Designing a minibinder against a fungal cupin barrel

How does a small protein hold on to a surface where aromatic rings, histidines and exposed backbone lie side by side? Rings offer nonpolar packing, but any polar group covered along with them needs a partner to replace the water it loses. That is the problem posed by our target, a fungal Cupin 2 conserved barrel domain-containing protein. Every structure and binding outcome here is a computational prediction, and none comes from an assay.

Here is the target: MARREKEEEVRSWGFSHVFTWADGPNAYYSPHTHNGLTTHLILKGQLTIMYPGDDAPEKETFGVGSRIDVDAGRVHEVWIGDGGCTYVIGEK

And here is the 63-residue starting binder: MEKVYEYPNGTLTIREAELDGEKVLQAKYIAKDKDGKWILYIKILYPDEDYTVEEILRSVLSQ

Predicted starting complex, target first:
Amino acid sequence: MARREKEEEVRSWGFSHVFTWADGPNAYYSPHTHNGLTTHLILKGQLTIMYPGDDAPEKETFGVGSRIDVDAGRVHEVWIGDGGCTYVIGEK
Amino acid sequence: MEKVYEYPNGTLTIREAELDGEKVLQAKYIAKDKDGKWILYIKILYPDEDYTVEEILRSVLSQ
């Protein structure tokens, strides 16, 4: 099963809390933070992220196979693609 | 199906989803901390147990 293999891969990167998350089409996450470093490994669909605290913020879109790390306390905003997005989350 | 619960400090959303044919509950709690920063807490819950909304909130906040 590819999901469990990918969860094991994220654990091998050093994340203790690992699980798979599925967002539906066009889900939106307003600017927010996490208390710890998080990683996201895209399994299906697309996810667009922006860091509004950066000097010149730009949206970046990531698809299957991409790893996206977000530092603890870094404000980010997320748009899920039209086909939804499934991704493995690792939390420290 | 999605249910939304409002609390003084934040909003809990509980959504049914399916992963590899398994039914799961996706819990999101977005809340403002004492410094005014928005923090998102997320957790996957498995349906072989009955959960109250309060148990879900406690679980999301405890990691």
């Amino acid at each position: 099963m590819a999901r469990r293999e990918k969860e094991e891969e994220v654990r091998s990167w050093g994340f203790s809390h690992v699980f798979t998350w599925a967002d539906g089409p066009n889900a939106y996450y307003s600017p927010h933070t996490h208390n710890g470093l998080t990683t996201h490994l895209i399994l299906k669909g697309q996810l667009t992220i922006m860091y509004p605290g950066d000097d010149a913020p730009e949206k970046e879109t990531f698809g299957v196979g991409s790893r996206i790390d977000v530092d603890a306390g870094r404000v980010h905003e997320v748009w899920i693609g039209d086909g939804g997005c499934t991704y493995v989350i690792g939390e420290k | 199906m999605e249910k939304v619960y409002e609390y003084p400090n934040g909003t809990l959303t509980i959504r049914e989803a399916e992963l590899d044919g398994e039914k799961v509950l996706q819990a999101k709690y977005i809340a403002k901390d004492k410094d005014g920063k928005w923090i998102l807490y997320i957790k996957i819950l498995y349906p072989d147990e009955d959960y109250t909304v309060e148990e879900i909130l406690r679980s999301v906040l405890s990691q």

At the outset, the binder's fourth strand makes backbone hydrogen bonds to target T33 and lays side chains against target F19, W21, Y29, H32 and H34. Its second and third strands hydrogen bond to the backbone of target A22, and two acidic residues pair with target R3. We build each candidate from the best design so far, the incumbent, and judge it against that design.

1. Carrying K28->W and W38->L, the binder is predicted to attach less firmly. On strand four, L38 keeps the contacts with target H32 and T33. On strand three, W28 still meets target W21 but loses Y29, which may be the cost. A new salt bridge from binder R15 to target D23 does not rescue the pair.

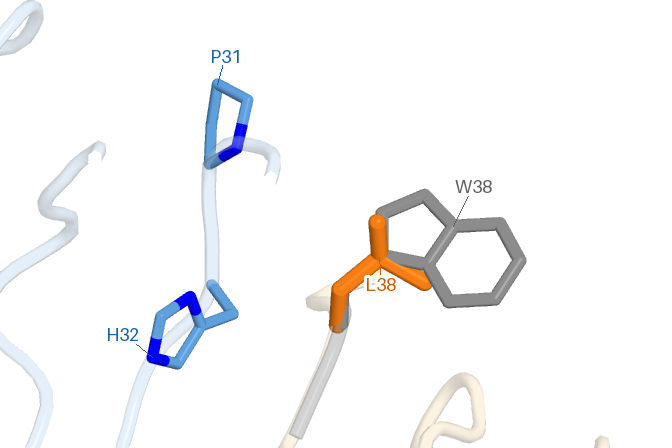
W38->L beside target P31 and H32, with the old side chain gray, the new one orange and target residues blue. The close-ups each come from a single predicted structure, whose polar contacts are dashed; some don't hold up in repeat predictions, and the text doesn't count them.

2. We evaluate L19->K with I39->V, and together they hurt predicted binding. On strand two, position 19 moves from target T20 to F19 and W21, while position 39 lets go of target N35. The whole binder shifts, and although its E18 gains a backbone bond to target A22, its R15 and Q26 lose theirs, apparently a poor exchange.

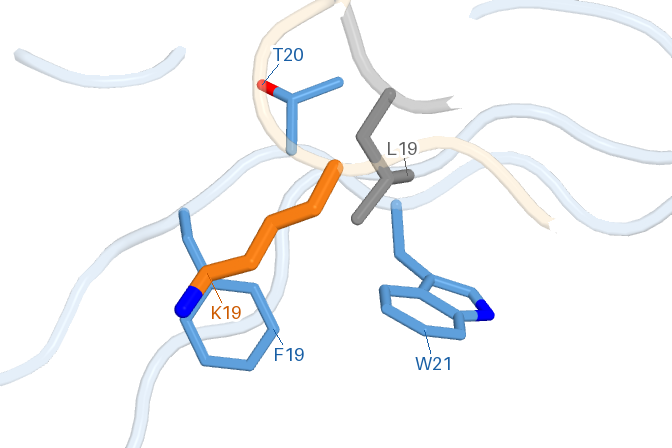
L19->K near target F19, T20 and W21, with the old binder laid onto the new pose.

3. A27->K with Y41->Q greatly weakens modelled binding. The original residues only graze target W21 and N35, respectively, yet the mutant cannot be placed reliably on the target. Those faint contacts do not explain so large a loss.

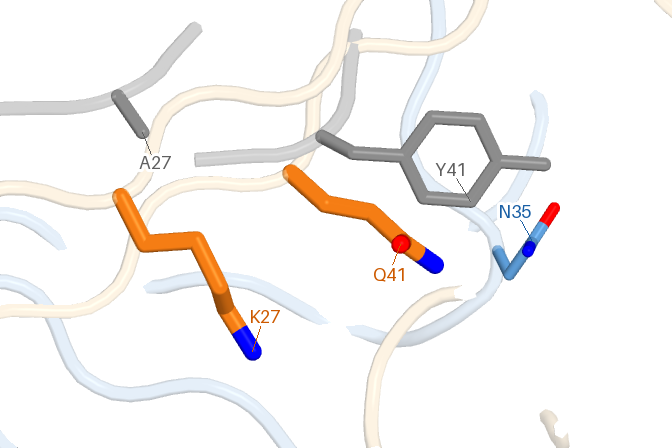
Y41->Q and A27->K, shown with target N35.

4. With L19->E and Q63->N, the binder is expected to hold less firmly. Glutamate gives up leucine's packing against target T20, and the shorter asparagine at the binder's end loses the hydrogen bond to target H17. Either loss could matter.

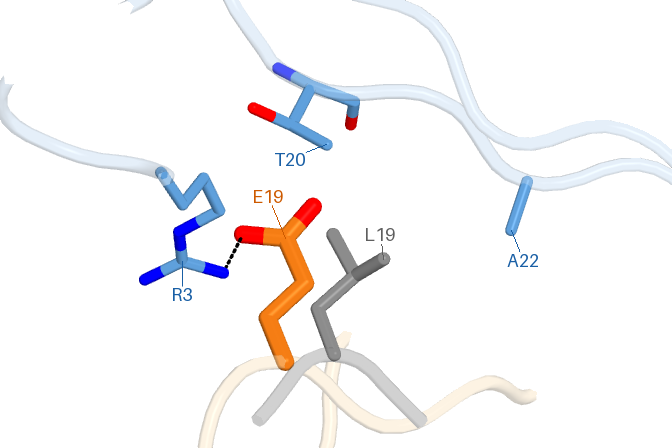
L19->E near target R3, T20 and A22.

5. Next come Q26->W and K43->V, which badly hurt predicted binding. Binder Q26, on strand three, rests against target W21 and hydrogen bonds to the backbone of A22, whereas K43 only brushes that tryptophan. No dependable arrangement emerges for the mutant, so suspicion of position 26 rests on the old contacts.

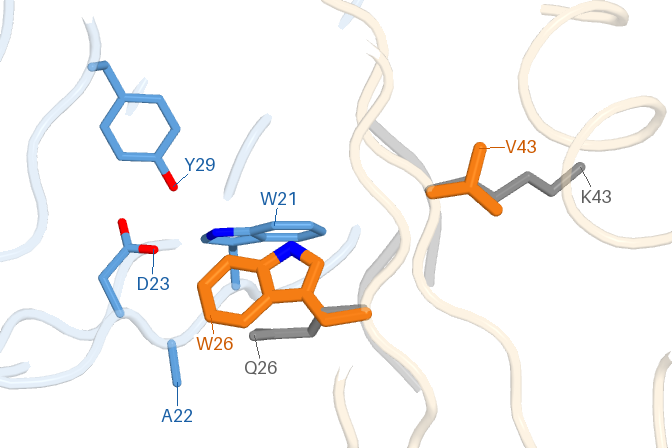
Q26->W and K43->V near target W21, A22, D23 and Y29, with the variant laid onto the earlier design's pose.

6. Q26->L with Q63->N sharply weakens computed binding, and again the binder's placement is uncertain. Leucine could offer target W21 a nonpolar surface, but its side chain cannot hydrogen bond to target A22. That plausibly matters, though the second mutation also puts the bond to target H17 at risk.

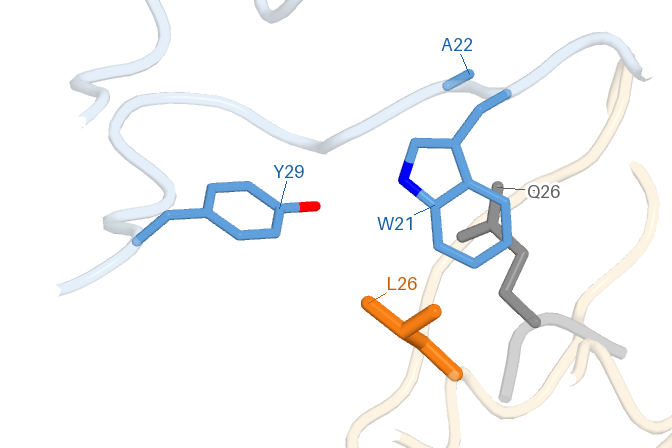
Q26->L beside target W21, A22 and Y29.

7. Carrying L19->P and L40->A, the binder is predicted to attach far less firmly. On strand four, A40 keeps its backbone bonds and its contact with target H32, but cannot reach Y29 and the H34 ring. P19 still meets target T20 and adds A22, although proline generally suits strands poorly. Lost packing, a strained strand or both may be responsible.

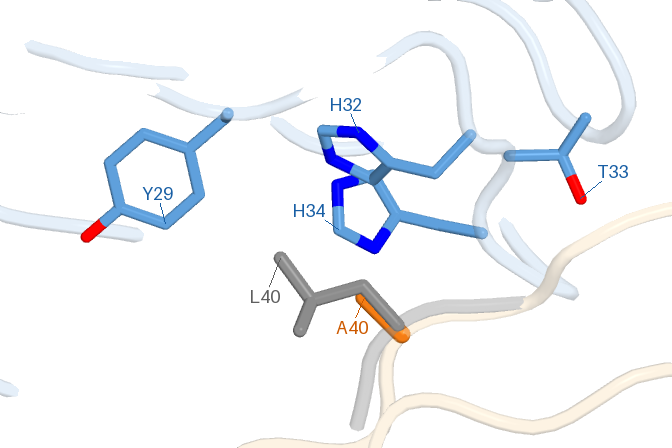
L40->A among target Y29, H32, T33 and H34.

8. We evaluate Q26->K with I39->T, which severely hurts predicted binding. The old residues touch target W21, A22 and N35, while the new ones have no trustworthy placement. Three different replacements of binder Q26 now share this result, suggesting that the glutamine matters, though none is tested alone.

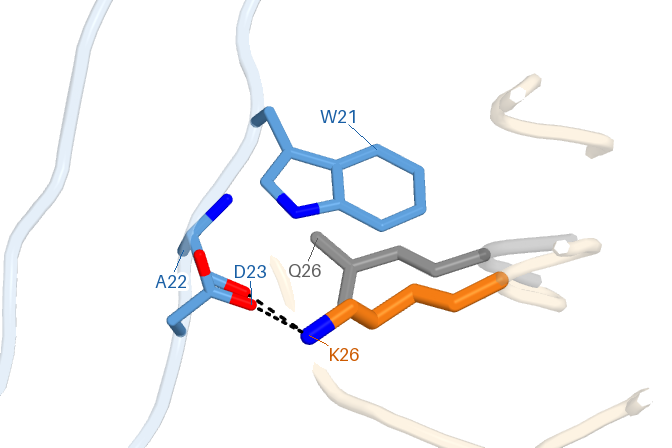
Q26->K beside target W21, A22 and D23.

9. I39->V with I42->S strengthens modelled binding, and both carry forward in a new incumbent. On strand four, S42 still lies against target F19 and W21, while V39 draws back from target N35. Binder I30 gains contact with target H32, but binder K28 loses target Y29, and L40 loses its backbone bond to target H34. This mixed ledger offers no clear reason for the gain.

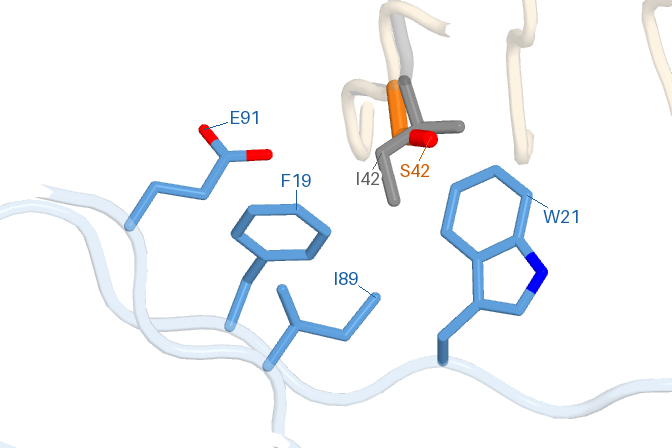
I42->S among target F19, W21, I89 and E91.

10. With R15->K and A27->M, the binder is expected to hold less firmly. Arginine hydrogen bonds to the backbone of target A22, whereas lysine merely grazes target G24. Position 27 stays marginal to target W21. The lost bond is the visible change, but the cost could equally come from accommodating methionine in the binder.

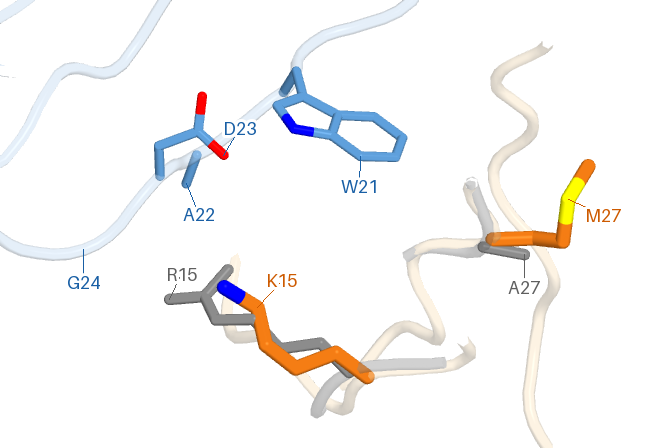
R15->K and A27->M near target W21, A22, D23 and G24.

11. Next we evaluate K34->E and Q63->N, which neither help nor hurt predicted binding appreciably, so the incumbent stays. Loop position 34 has no lasting target contact with either charge. N63 loses the hydrogen bond to target H17, suggesting that this bond is dispensable here.

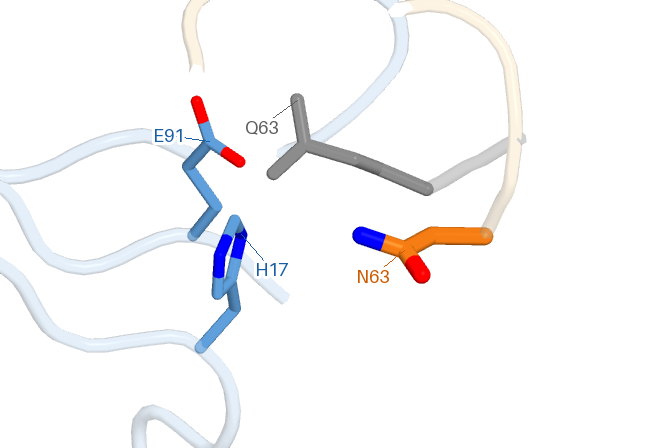
Q63->N near target H17 and E91.

12. V39->N with Q63->N weakens computed binding. N39 gains a hydrogen bond to target T33, and binder L40 regains its bond to target H34, but binder I30 leaves target H32. N63 touches target H17 without bonding. Since the previous candidate tolerates N63, we suspect N39, perhaps because asparagine favors a strand less than valine does.

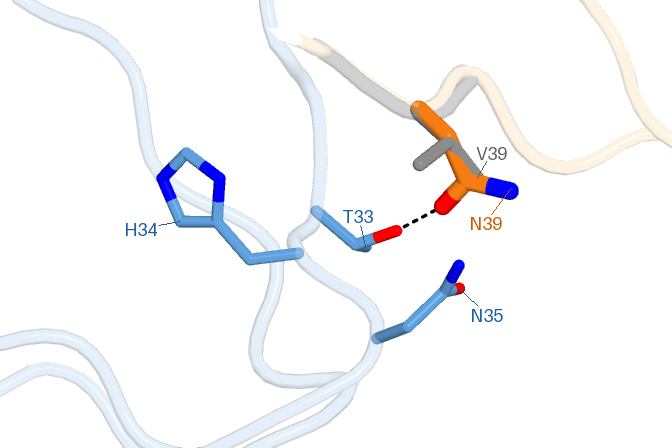
V39->N beside target T33, H34 and N35.

13. Carrying A27->V and S42->R, the binder is predicted to attach more firmly, and this candidate becomes the incumbent. R42 keeps target F19 and W21, reaches I89 and hydrogen bonds to Y87. Arginine seems well suited, with a long stem to lie along rings and a polar tip to meet a hydroxyl. Binder I30 loses target H32, and V27 still only skims target W21, although valine could contribute by steadying its strand.

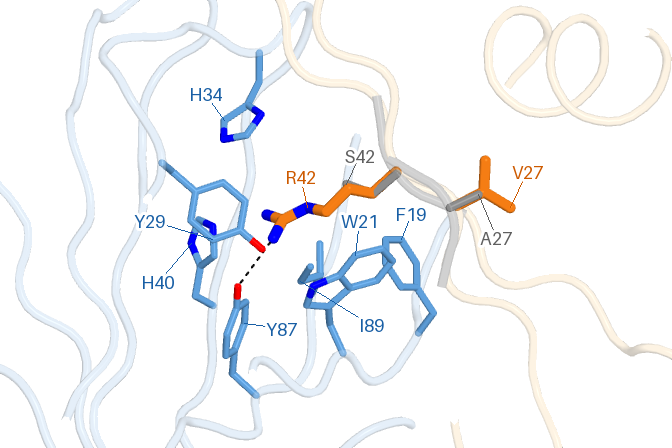
S42->R and A27->V, with target residues including F19, W21, Y87 and I89.

14. We evaluate R15->E with K28->R, and predicted binding is about the same, so neither is kept. R28 lies against target W21 as lysine does. E15 drops the bond to target A22, while binder R42 gains one to target Y29. Either these changes offset each other or the bond from position 15 contributes little.

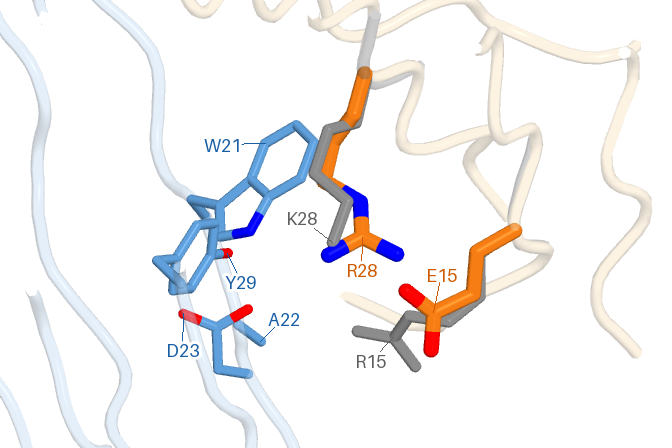
K28->R and R15->E near target W21, A22, D23 and Y29.

15. K43->E with I44->L leaves modelled binding essentially unchanged, and the incumbent stands. Position 43 remains peripheral despite its reversed charge, and L44 keeps target F19 but loses W21. New contacts may compensate, as binder V39 meets target H34 and binder R42 bonds to target Y29.

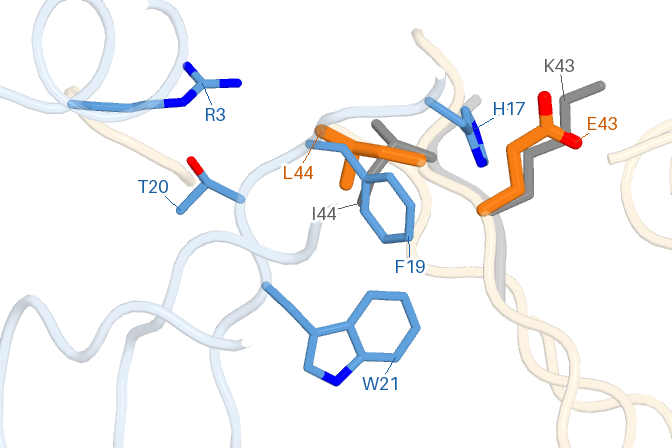
I44->L and K43->E, with target residues including H17, F19 and W21.

16. With E22->Q and W38->S, the binder is expected to attach about as firmly, and we keep the incumbent. Target R3 loses its salt bridge with binder E22 and its contact with binder L19. S38 still meets target H32 and preserves the bonds to T33. Those bonds use the binder's backbone, which probably explains why the large ring can go.

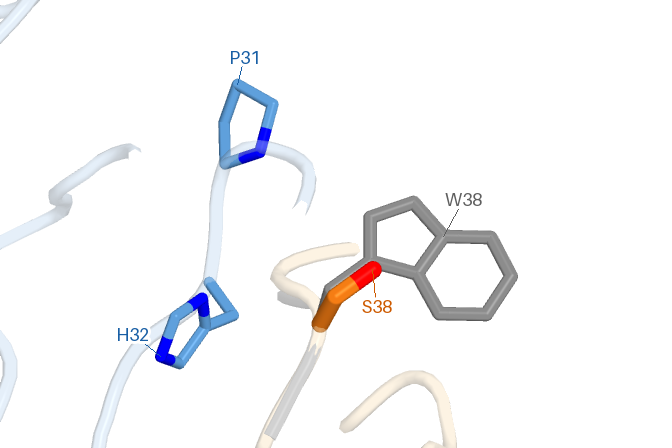
W38->S beside target P31 and H32.

17. Next come L19->F and K43->L, which make no real difference to predicted binding and are not retained. Phenylalanine adds target W21 and A22 to leucine's contacts with R3 and T20, while L43 stays at the fringe. However, binder D20 loses packing against target R3, and binder Y41 loses its bond to target N35, so gains and losses may cancel.

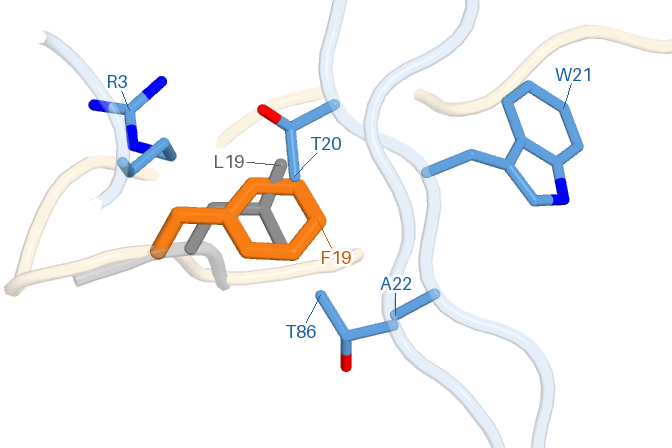
L19->F among target R3, T20, W21, A22 and T86.

18. Y41->K with K43->I strengthens computed binding, giving us a new incumbent. K41 gives up tyrosine's hydrogen bond to target N35, and I43 only brushes target H17 and W21, so their own contacts do not explain the gain. Binder L40, though, recovers its backbone bond to target H34. Perhaps the pair seats strand four better, but we cannot apportion the credit.

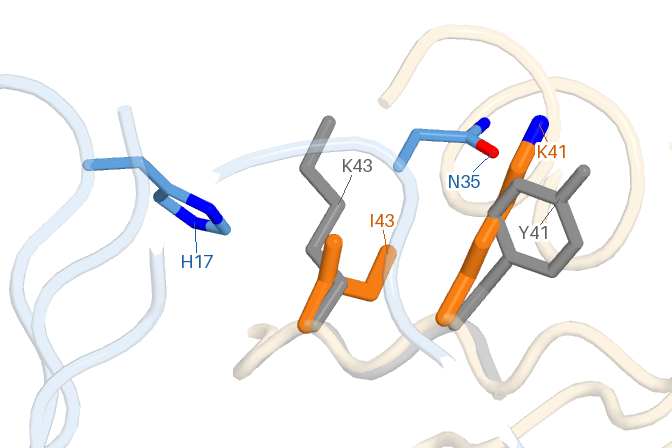
K43->I and Y41->K near target H17 and N35.

19. Carrying I30->L and K34->E, the binder is predicted to attach with about equal firmness, so the incumbent remains. Either side chain at position 30 only skims target S30 and H32, and position 34 again makes no persistent contact, consistent with so little change.

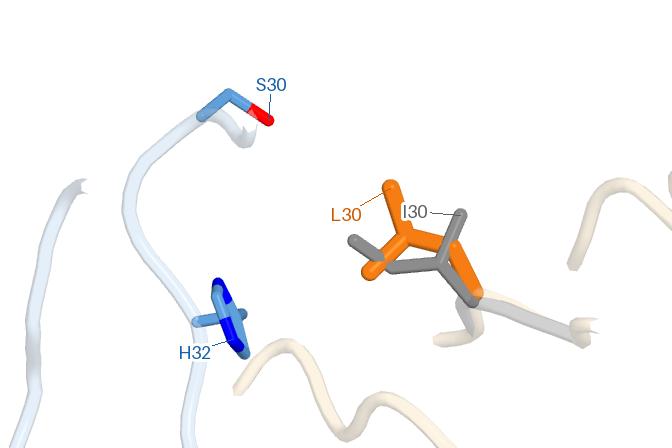
I30->L beside target S30 and H32.

The best design overall is candidate 18, which differs from the start by A27->V, I39->V, Y41->K, I42->R and K43->I. It is predicted to bind far better than the starting design, and its interface is modelled with confidence.

Here is its sequence: MEKVYEYPNGTLTIREAELDGEKVLQVKYIAKDKDGKWVLKRIILYPDEDYTVEEILRSVLSQ

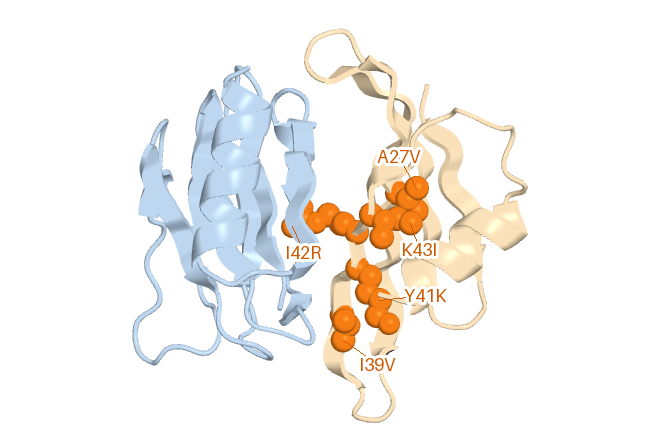
The whole final complex, with the target pale blue, the binder pale orange and side chains that differ from the start as orange spheres.

So what does this target want? The predictions favor a binder strand whose backbone, at positions 38 and 40, bonds to target T33 and H34. Along it, they favor leucine at 40 to span target Y29, H32 and H34, arginine at 42 to cross target F19 and W21 and bond to Y87, and an aliphatic residue at 44 against target F19. On the neighboring strands, they favor glutamine at 26, serving both target W21 and the A22 backbone, lysine or arginine at 28, and a nonpolar side chain such as leucine or phenylalanine at 19.

Around that core, the favored design has beta-branched residues at 27, 39 and 43 and lysine at 41, all introduced in pairs and making little direct contact. Binder positions 22, 34, 38 and 63 appear more forgiving. With the caution that every mutation has a companion, the predictions argue against replacing Q26, trimming L40, putting a charge or proline at 19, or placing lysine at 27, tryptophan at 28 or asparagine at 39. Above all, they favor side chains that cover the target's rings while leaving the backbone hydrogen bonds in place.